The target is a bacterial DUF559 domain-containing protein.

Target sequence: MGIGVARKFRQTSTIPEVKLWQYLRNRRFMWLKFRRQFLVGPYVVDFVCLSHKLVIELDGGQHADQLDYDNQRTEYLENLGFRVLRFWNTDVFSQFDALLEQIRQYIDI

Starting minibinder sequence: SEEAKERVQAILFDLFIRAVRRGDQEAEERIDDLLDAAEDGDYEEILEGVEGIDDFDELLRLMEEAAAQ

Predicted starting complex, target first:
Amino acid sequence: MGIGVARKFRQTSTIPEVKLWQYLRNRRFMWLKFRRQFLVGPYVVDFVCLSHKLVIELDGGQHADQLDYDNQRTEYLENLGFRVLRFWNTDVFSQFDALLEQIRQYIDI
Amino acid sequence: SEEAKERVQAILFDLFIRAVRRGDQEAEERIDDLLDAAEDGDYEEILEGVEGIDDFDELLRLMEEAAAQ
């Protein structure tokens, strides 16, 4: 086997992920350092800000069948001290200003 | 080389989590900066920042592999 379960594979970034990254990259958002496609234990998270222990994930909303996996993923991240914010991919296009404000409020700087 | 970079980042992240657990916020910030260095391939800066850790020899080997590529 050699490798842990799927922890080493990065996925190709989706269009909403590319859009959000343009606002988060290079300390563009609140002067904070975000990283994308970052490996946290067995999981690759969409975005993370380590200084504020915040994970941001975008979800396509495809099936509720993934709830057990999402709950395990969230529990793992929270046990490490991270807060997890999830948004729908459609929020990136239709509710983007509100999405950014939610992130700002979570950071509470 | 890409796999070695990921393992370097994984080791640095483990050090970050250890710093969080002991409440060492200065170490958290230093390791966050070292993760920038790992993305840029500046492994000499990383070696200065992590001397004496349990995984030092493994980290050194991985950084040599990443730098060779």

All structures here were computed, and every verdict on binding rests on those predictions, not on measurement.

The first step combined F13→Y, F16→L and E39→P in the binder and was predicted to be severely damaging. The model could no longer place the binder reliably. In helix 1, F13 had rested against target F38, V40, L50 and F82, and F16 against L50, while E39 in helix 2 had formed a salt bridge with target R35. A hydroxyl in a hydrophobic patch, a smaller side chain and a helix-breaking proline were all plausible liabilities.

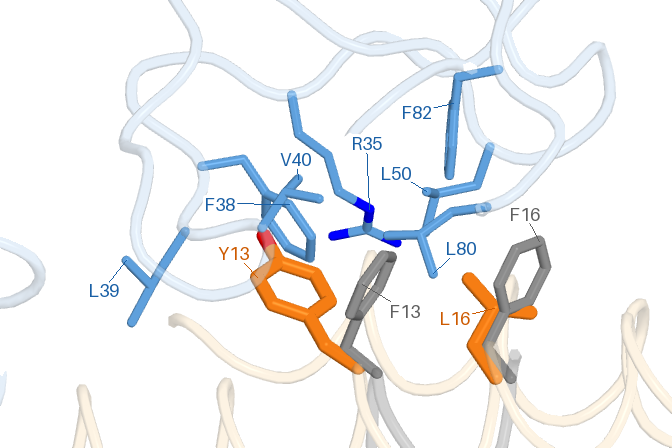
F13→Y and F16→L, overlaid on the earlier pose near target F38, V40, L50 and F82, with old side chains gray, new ones orange and target residues blue. Here and below, any dashes link polar atoms that lie close in one sampled model; only those that persist from model to model count as bonds in the text.

With E2→P, E3→T and D32→S, the binder was far less likely to bind, by the model, and its position became uncertain. Neither glutamate had made steady contact. D32, in helix 2, had held target R35 through a salt bridge and a backbone hydrogen bond while lying against L50. Serine lacks the charge for that bridge, a likely cost, although the N-terminal mutations may have contributed.

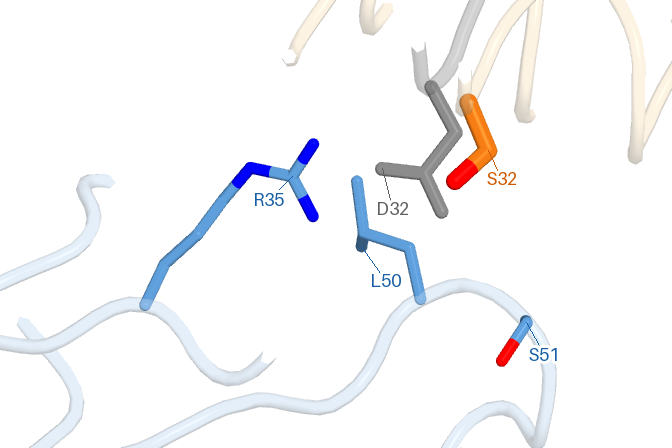
D32→S beside target R35, L50 and S51.

L35→F and L60→V together were predicted to stabilize the complex. The leucine at binder position 35 had touched target R35 and F38, and the larger aromatic ring also reached L50. Nearby, binder F13 exchanged target L50 for L80, Q9 gained a hydrogen bond to target R10, and E39 lost its salt bridge. Position 60, in helix 4, stayed off the interface, so fuller packing by F35 seemed the likelier explanation. Both mutations entered the baseline.

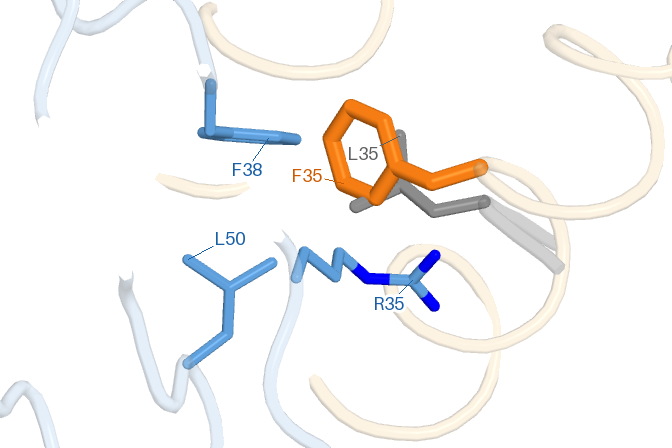
L35→F with target R35, F38 and L50.

The next step, E3→Q with F16→L, underperformed badly in silico and gave no dependable binding mode. Binder E3 had no lasting contact to lose, whereas F16 had covered target L50. Leucine is hydrophobic too, but it may lack the reach and flat surface needed there. Both variants carrying it had now fared poorly, though each had other mutations.

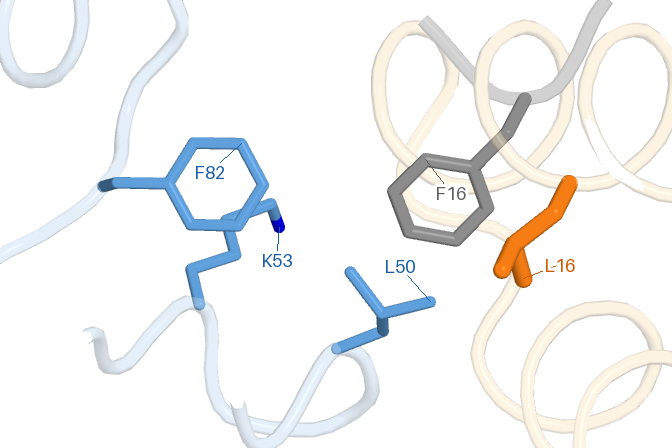
F16→L near target L50, K53 and F82.

A variant carrying V20→A, E28→D and F35→L was predicted to bind much more weakly, with no settled placement. Binder V20 had leaned on target K53 while E28 paired with its charge, so shortening both could have loosened the hold on that lysine. The return to leucine also removed the ring that had reached target L50.

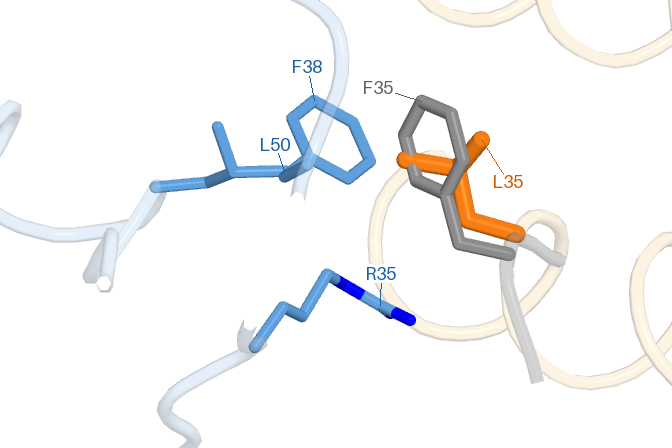
F35→L next to target R35, F38 and L50.

Three mutations in helix 1, E6→D, Q9→S and A10→S, were predicted to be advantageous. E6 had only grazed target R10, but the shorter aspartate formed a salt bridge with it and settled against target L39. Binder S9 gave up the glutamine's hydrogen bond to R10 and just brushed target F38, while S10 lightly touched L39. A better-placed charge may have outweighed the lost hydrogen bond. All three were carried forward.

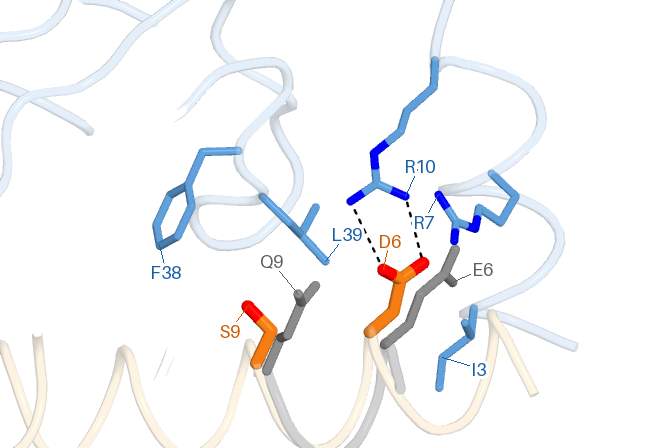
E6→D and Q9→S near target R10, F38 and L39.

Introducing D6→Y, F16→A and I17→L was predicted to destabilize the complex greatly, and the model found no convincing arrangement. Tyrosine could not replace the charge that binder D6 had offered target R10, and alanine removed the ring that had met target L50. Leucine also changed the branching at position 17, where isoleucine had contacted target L80. Any of these could have mattered.

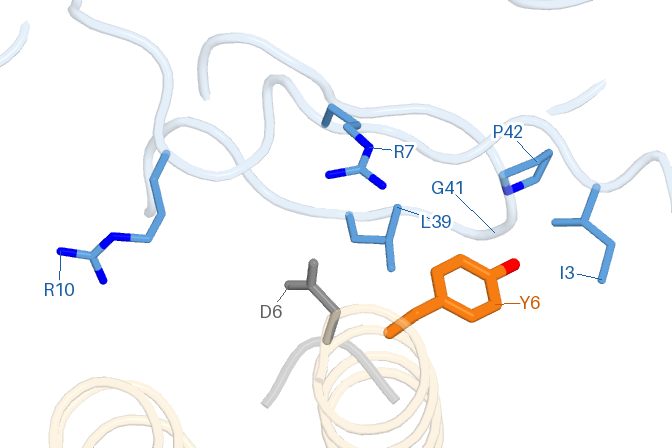
D6→Y among target R7, R10 and L39.

The pairing of E2→K with F35→L underperformed the baseline in silico. Binder position 2 made no steady contact with either charge. L35 kept target R35 and F38 but fell short of L50, which binder F13 picked up, and D6 lost its salt bridge to target R10. This supported a preference for phenylalanine at 35, although the charge reversal near D6 could also have played a part.

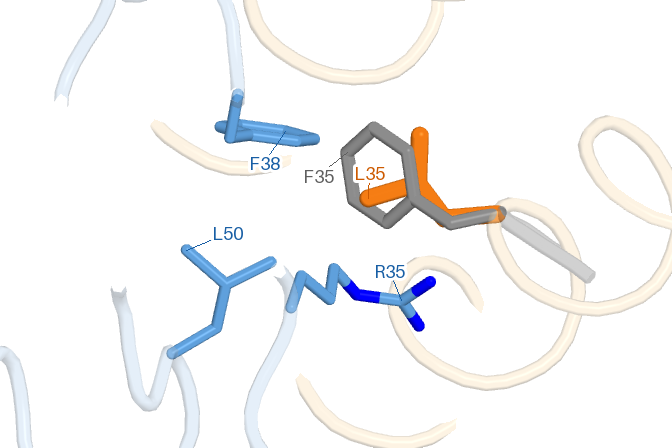
F35→L beside target R35, F38 and L50.

After K5→R, A38→V and L62→A, the binder was predicted to bind more tightly. These positions, in its helices 1, 2 and 4, had no steady contact with the target before or after, so the contacts did not explain the gain. The variant became the baseline.

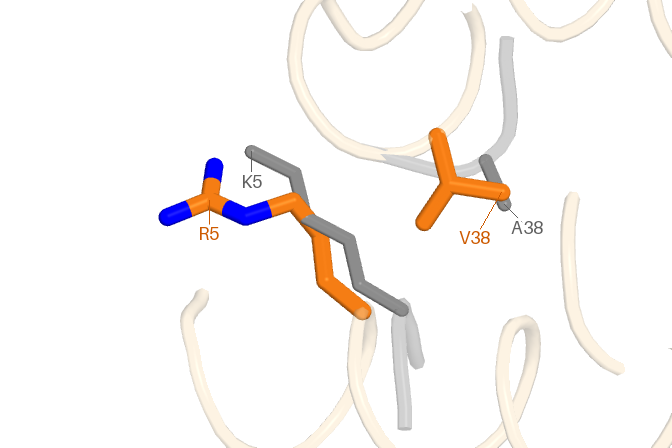
K5→R and A38→V, with no target residue close enough to draw.

D40→A, D57→E and A67→I made the design more likely to bind, by the model, and were kept. Binder position 40 in helix 2 and positions 57 and 67 in helix 4 all remained off the interface. Alanine and glutamate generally suit helices better than aspartate does, so a steadier fold was one possible reason, but no contact accounted for the result.

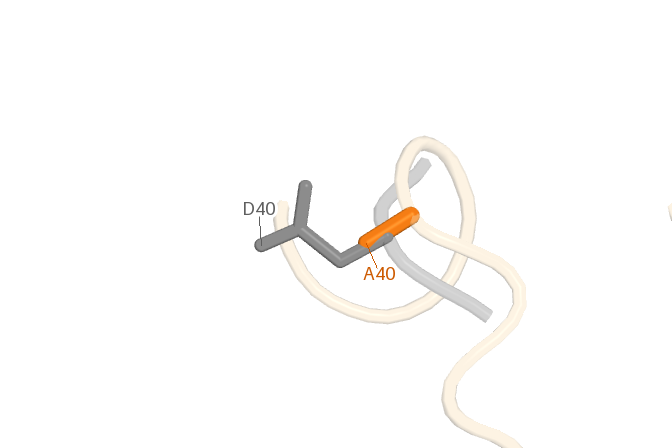
D40→A, with no target residue within drawing range.

The combination of F16→T, E28→Q and F35→D was predicted to be highly damaging, leaving the docking unresolved. Both binder rings that had met target L50 gave way to small polar side chains, and glutamine removed the charge paired with target K53. Aspartate at 35 might seem a match for target R35, but the phenylalanine there had also been covering F38 and L50, which are poor neighbors for a carboxylate.

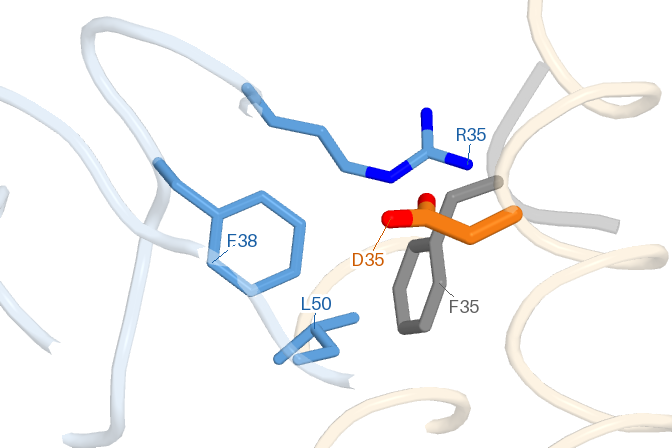
F35→D, superimposed on the earlier pose, with target R35, F38 and L50.

Restoring three starting residues through D6→E, F35→L and I67→A gave a binder predicted to bind far more weakly. E6 kept the salt bridge to target R10 but lost contact with L39, and L35 again missed target L50. Binder position 67 touched nothing steadily in either form. Binder E39 regained its bridge to target R35 without rescuing the design, which suggested that close packing mattered more here than another ion pair.

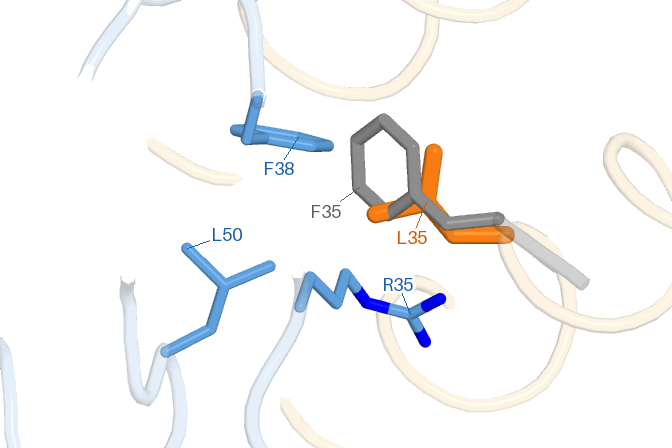
F35→L alongside target R35, F38 and L50.

A37→L in helix 2 and E51→K in a binder loop were together predicted to destabilize the complex. Neither position had steady contact with the target before or after, so the contacts offered no explanation. Added bulk or reversed charge may have affected the binder's own fold.

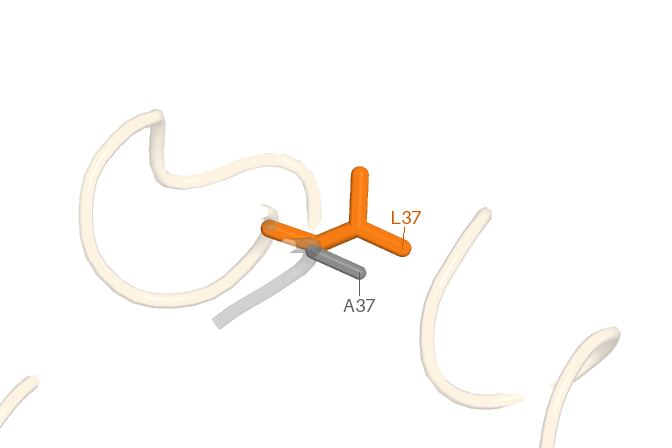
A37→L, with no target residue near enough to show.

The model rated a variant with D6→E, F13→P and E28→Q much less likely to bind and could not orient it with confidence. Binder F13 had by then been nestled among target F38, V40, L80 and F82. Proline would both vacate that patch and disturb helix 1. The step also lengthened the acid facing target R10 and neutralized the one facing K53, so the loss could not be assigned to proline alone.

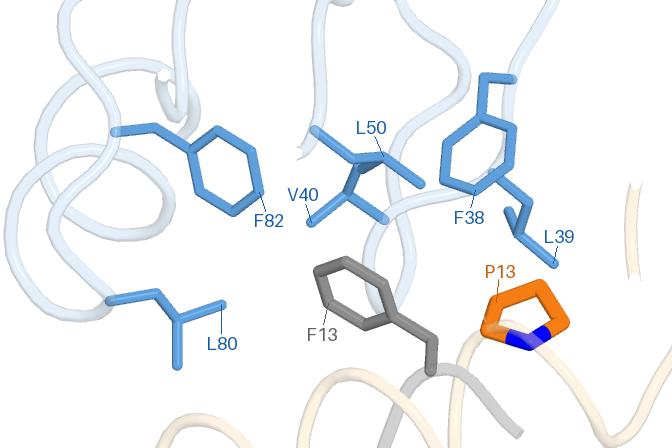
F13→P amid target F38, V40, L80 and F82.

In helix 2, E28→P, F35→A and D36→A were predicted to destabilize the complex severely, and no reliable pose emerged. Binder E28 had been bridged to target K53, and D36 to target K33 and R35, while F35 had supplied the hydrophobic contact between them. The mutations stripped much of this helix's binding face, and proline may have distorted its backbone too.

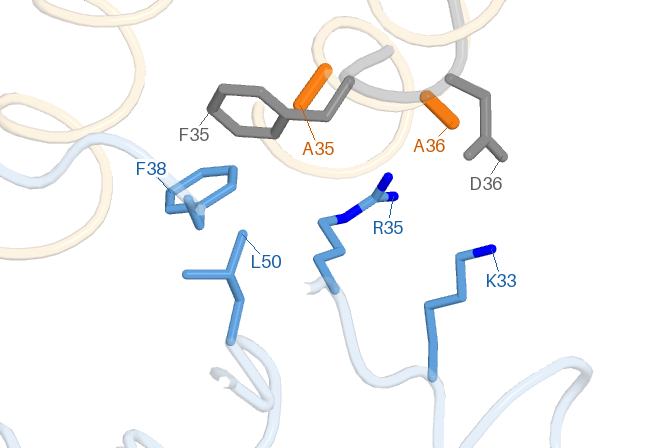
F35→A and D36→A, laid over the earlier pose near target K33, R35, F38 and L50.

S10→L, D32→I and D36→A fell far behind the baseline in silico, with the binder's placement left in doubt. Both binder aspartates had formed salt bridges to target R35, and D36 also to K33. Isoleucine might suit the neighboring target L50, but neither it nor alanine could balance those positive charges. Leucine at binder position 10 added bulk where serine had only skimmed target L39.

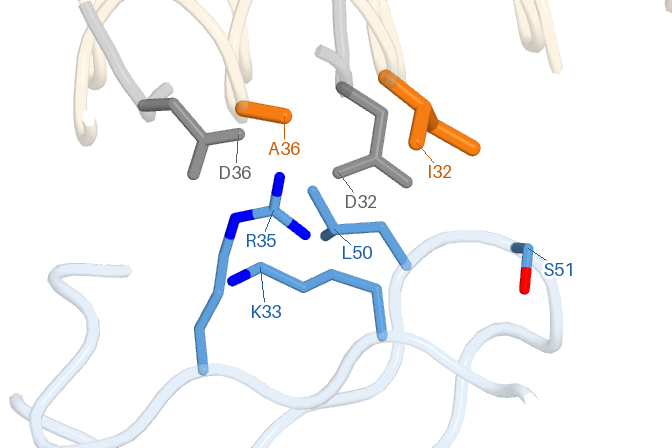
D32→I and D36→A facing target K33, R35 and L50.

Much weaker binding was predicted for F16→K with D33→E, and the complex had no well-defined geometry. Binder D33 had made only glancing contact with target R35, and glutamate preserved its charge. The lysine was the stronger suspect, since it replaced the ring against target L50 with a positive charge close to target K53.

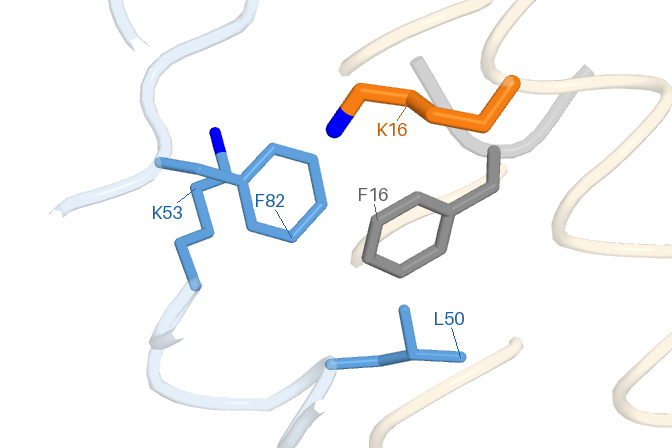
F16→K near target L50, K53 and F82.

Combining S10→T, I17→S and E28→K was predicted to be very damaging, and the model settled on no trustworthy fit. Binder S10 had been in slight contact with target L39, and I17 by this point only grazed target L80 and F82. Serine made that hydrophobic edge more polar, while lysine at 28 set a like charge opposite target K53, probably turning attraction into repulsion.

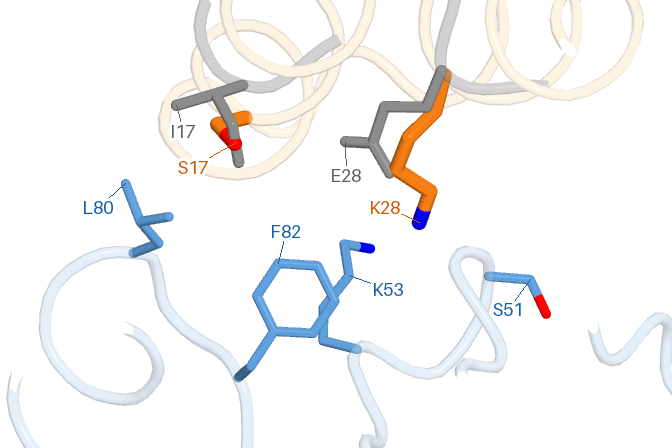
I17→S and E28→K, placed on the earlier pose beside target K53, L80 and F82.

With D6→Y, I17→L and E28→K, the design was predicted to bind far more weakly. Binder Y6 lay against target V5 and L39 but gave up the salt bridge to R10, and L17 merely brushed target L80. K28 found no steady partner, and binder V20 lost its contact with target K53 as well. The tyrosine's extra hydrophobic contact apparently could not make up for releasing both basic residues.

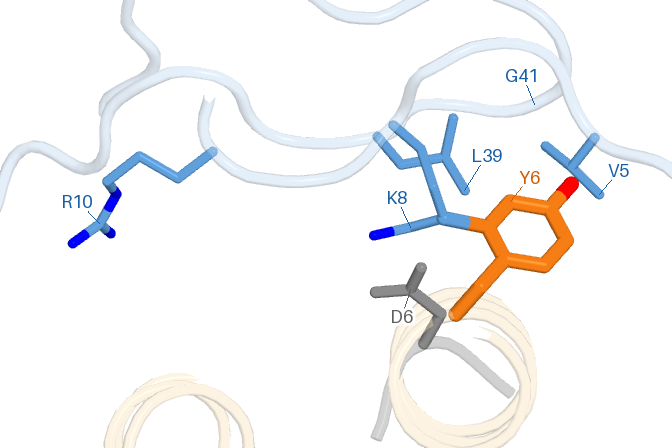
D6→Y among target V5, R10 and L39.

The best design overall was the baseline established by D40→A, D57→E and A67→I. It also carried K5→R, E6→D, Q9→S, A10→S, L35→F, A38→V, L60→V and L62→A. It greatly outperformed the starting binder in silico, and its interface was predicted with confidence.

Final sequence: SEEARDRVSSILFDLFIRAVRRGDQEAEERIDDLFDAVEAGDYEEILEGVEGIDDFEELVRAMEEAIAQ

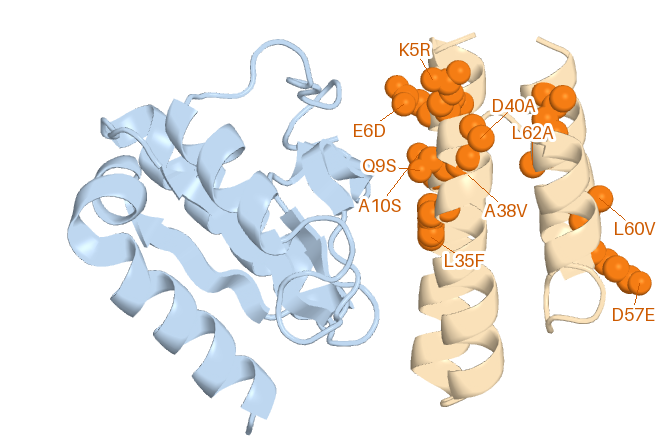
The whole final complex, with the target pale blue, the binder pale orange and side chains that differ from the start shown as orange spheres.

For this target, the predictions favored aromatic packing bordered by acidic side chains, all presented by binder helices 1 and 2. At the center, binder F13 covered target F38, V40, L80 and F82, F16 met target L50, and F35 spanned target R35, F38 and L50. Phenylalanine was the preferred residue at each, and even leucine at 16 or 35 appeared in variants that consistently fell behind their phenylalanine baselines.

Around that center, the predictions favored a short acid at binder position 6 to pair with target R10 while touching L39, and aspartates at 32 and 36 for target R35, with the latter also reaching K33. Target K53 was best served by glutamate at binder position 28 and the hydrophobic V20 alongside it. Small residues at binder positions 9 and 10 and isoleucine at 17 fitted the margins.

The modelled results argued against shrinking the aromatic residues or making them polar, neutralizing or reversing the interface acids, and putting proline in the contacting helices. Positions away from the target also shifted the predictions in both directions. Because every step combined mutations, these preferences are inferences from recurring patterns, and no single residue's contribution was established.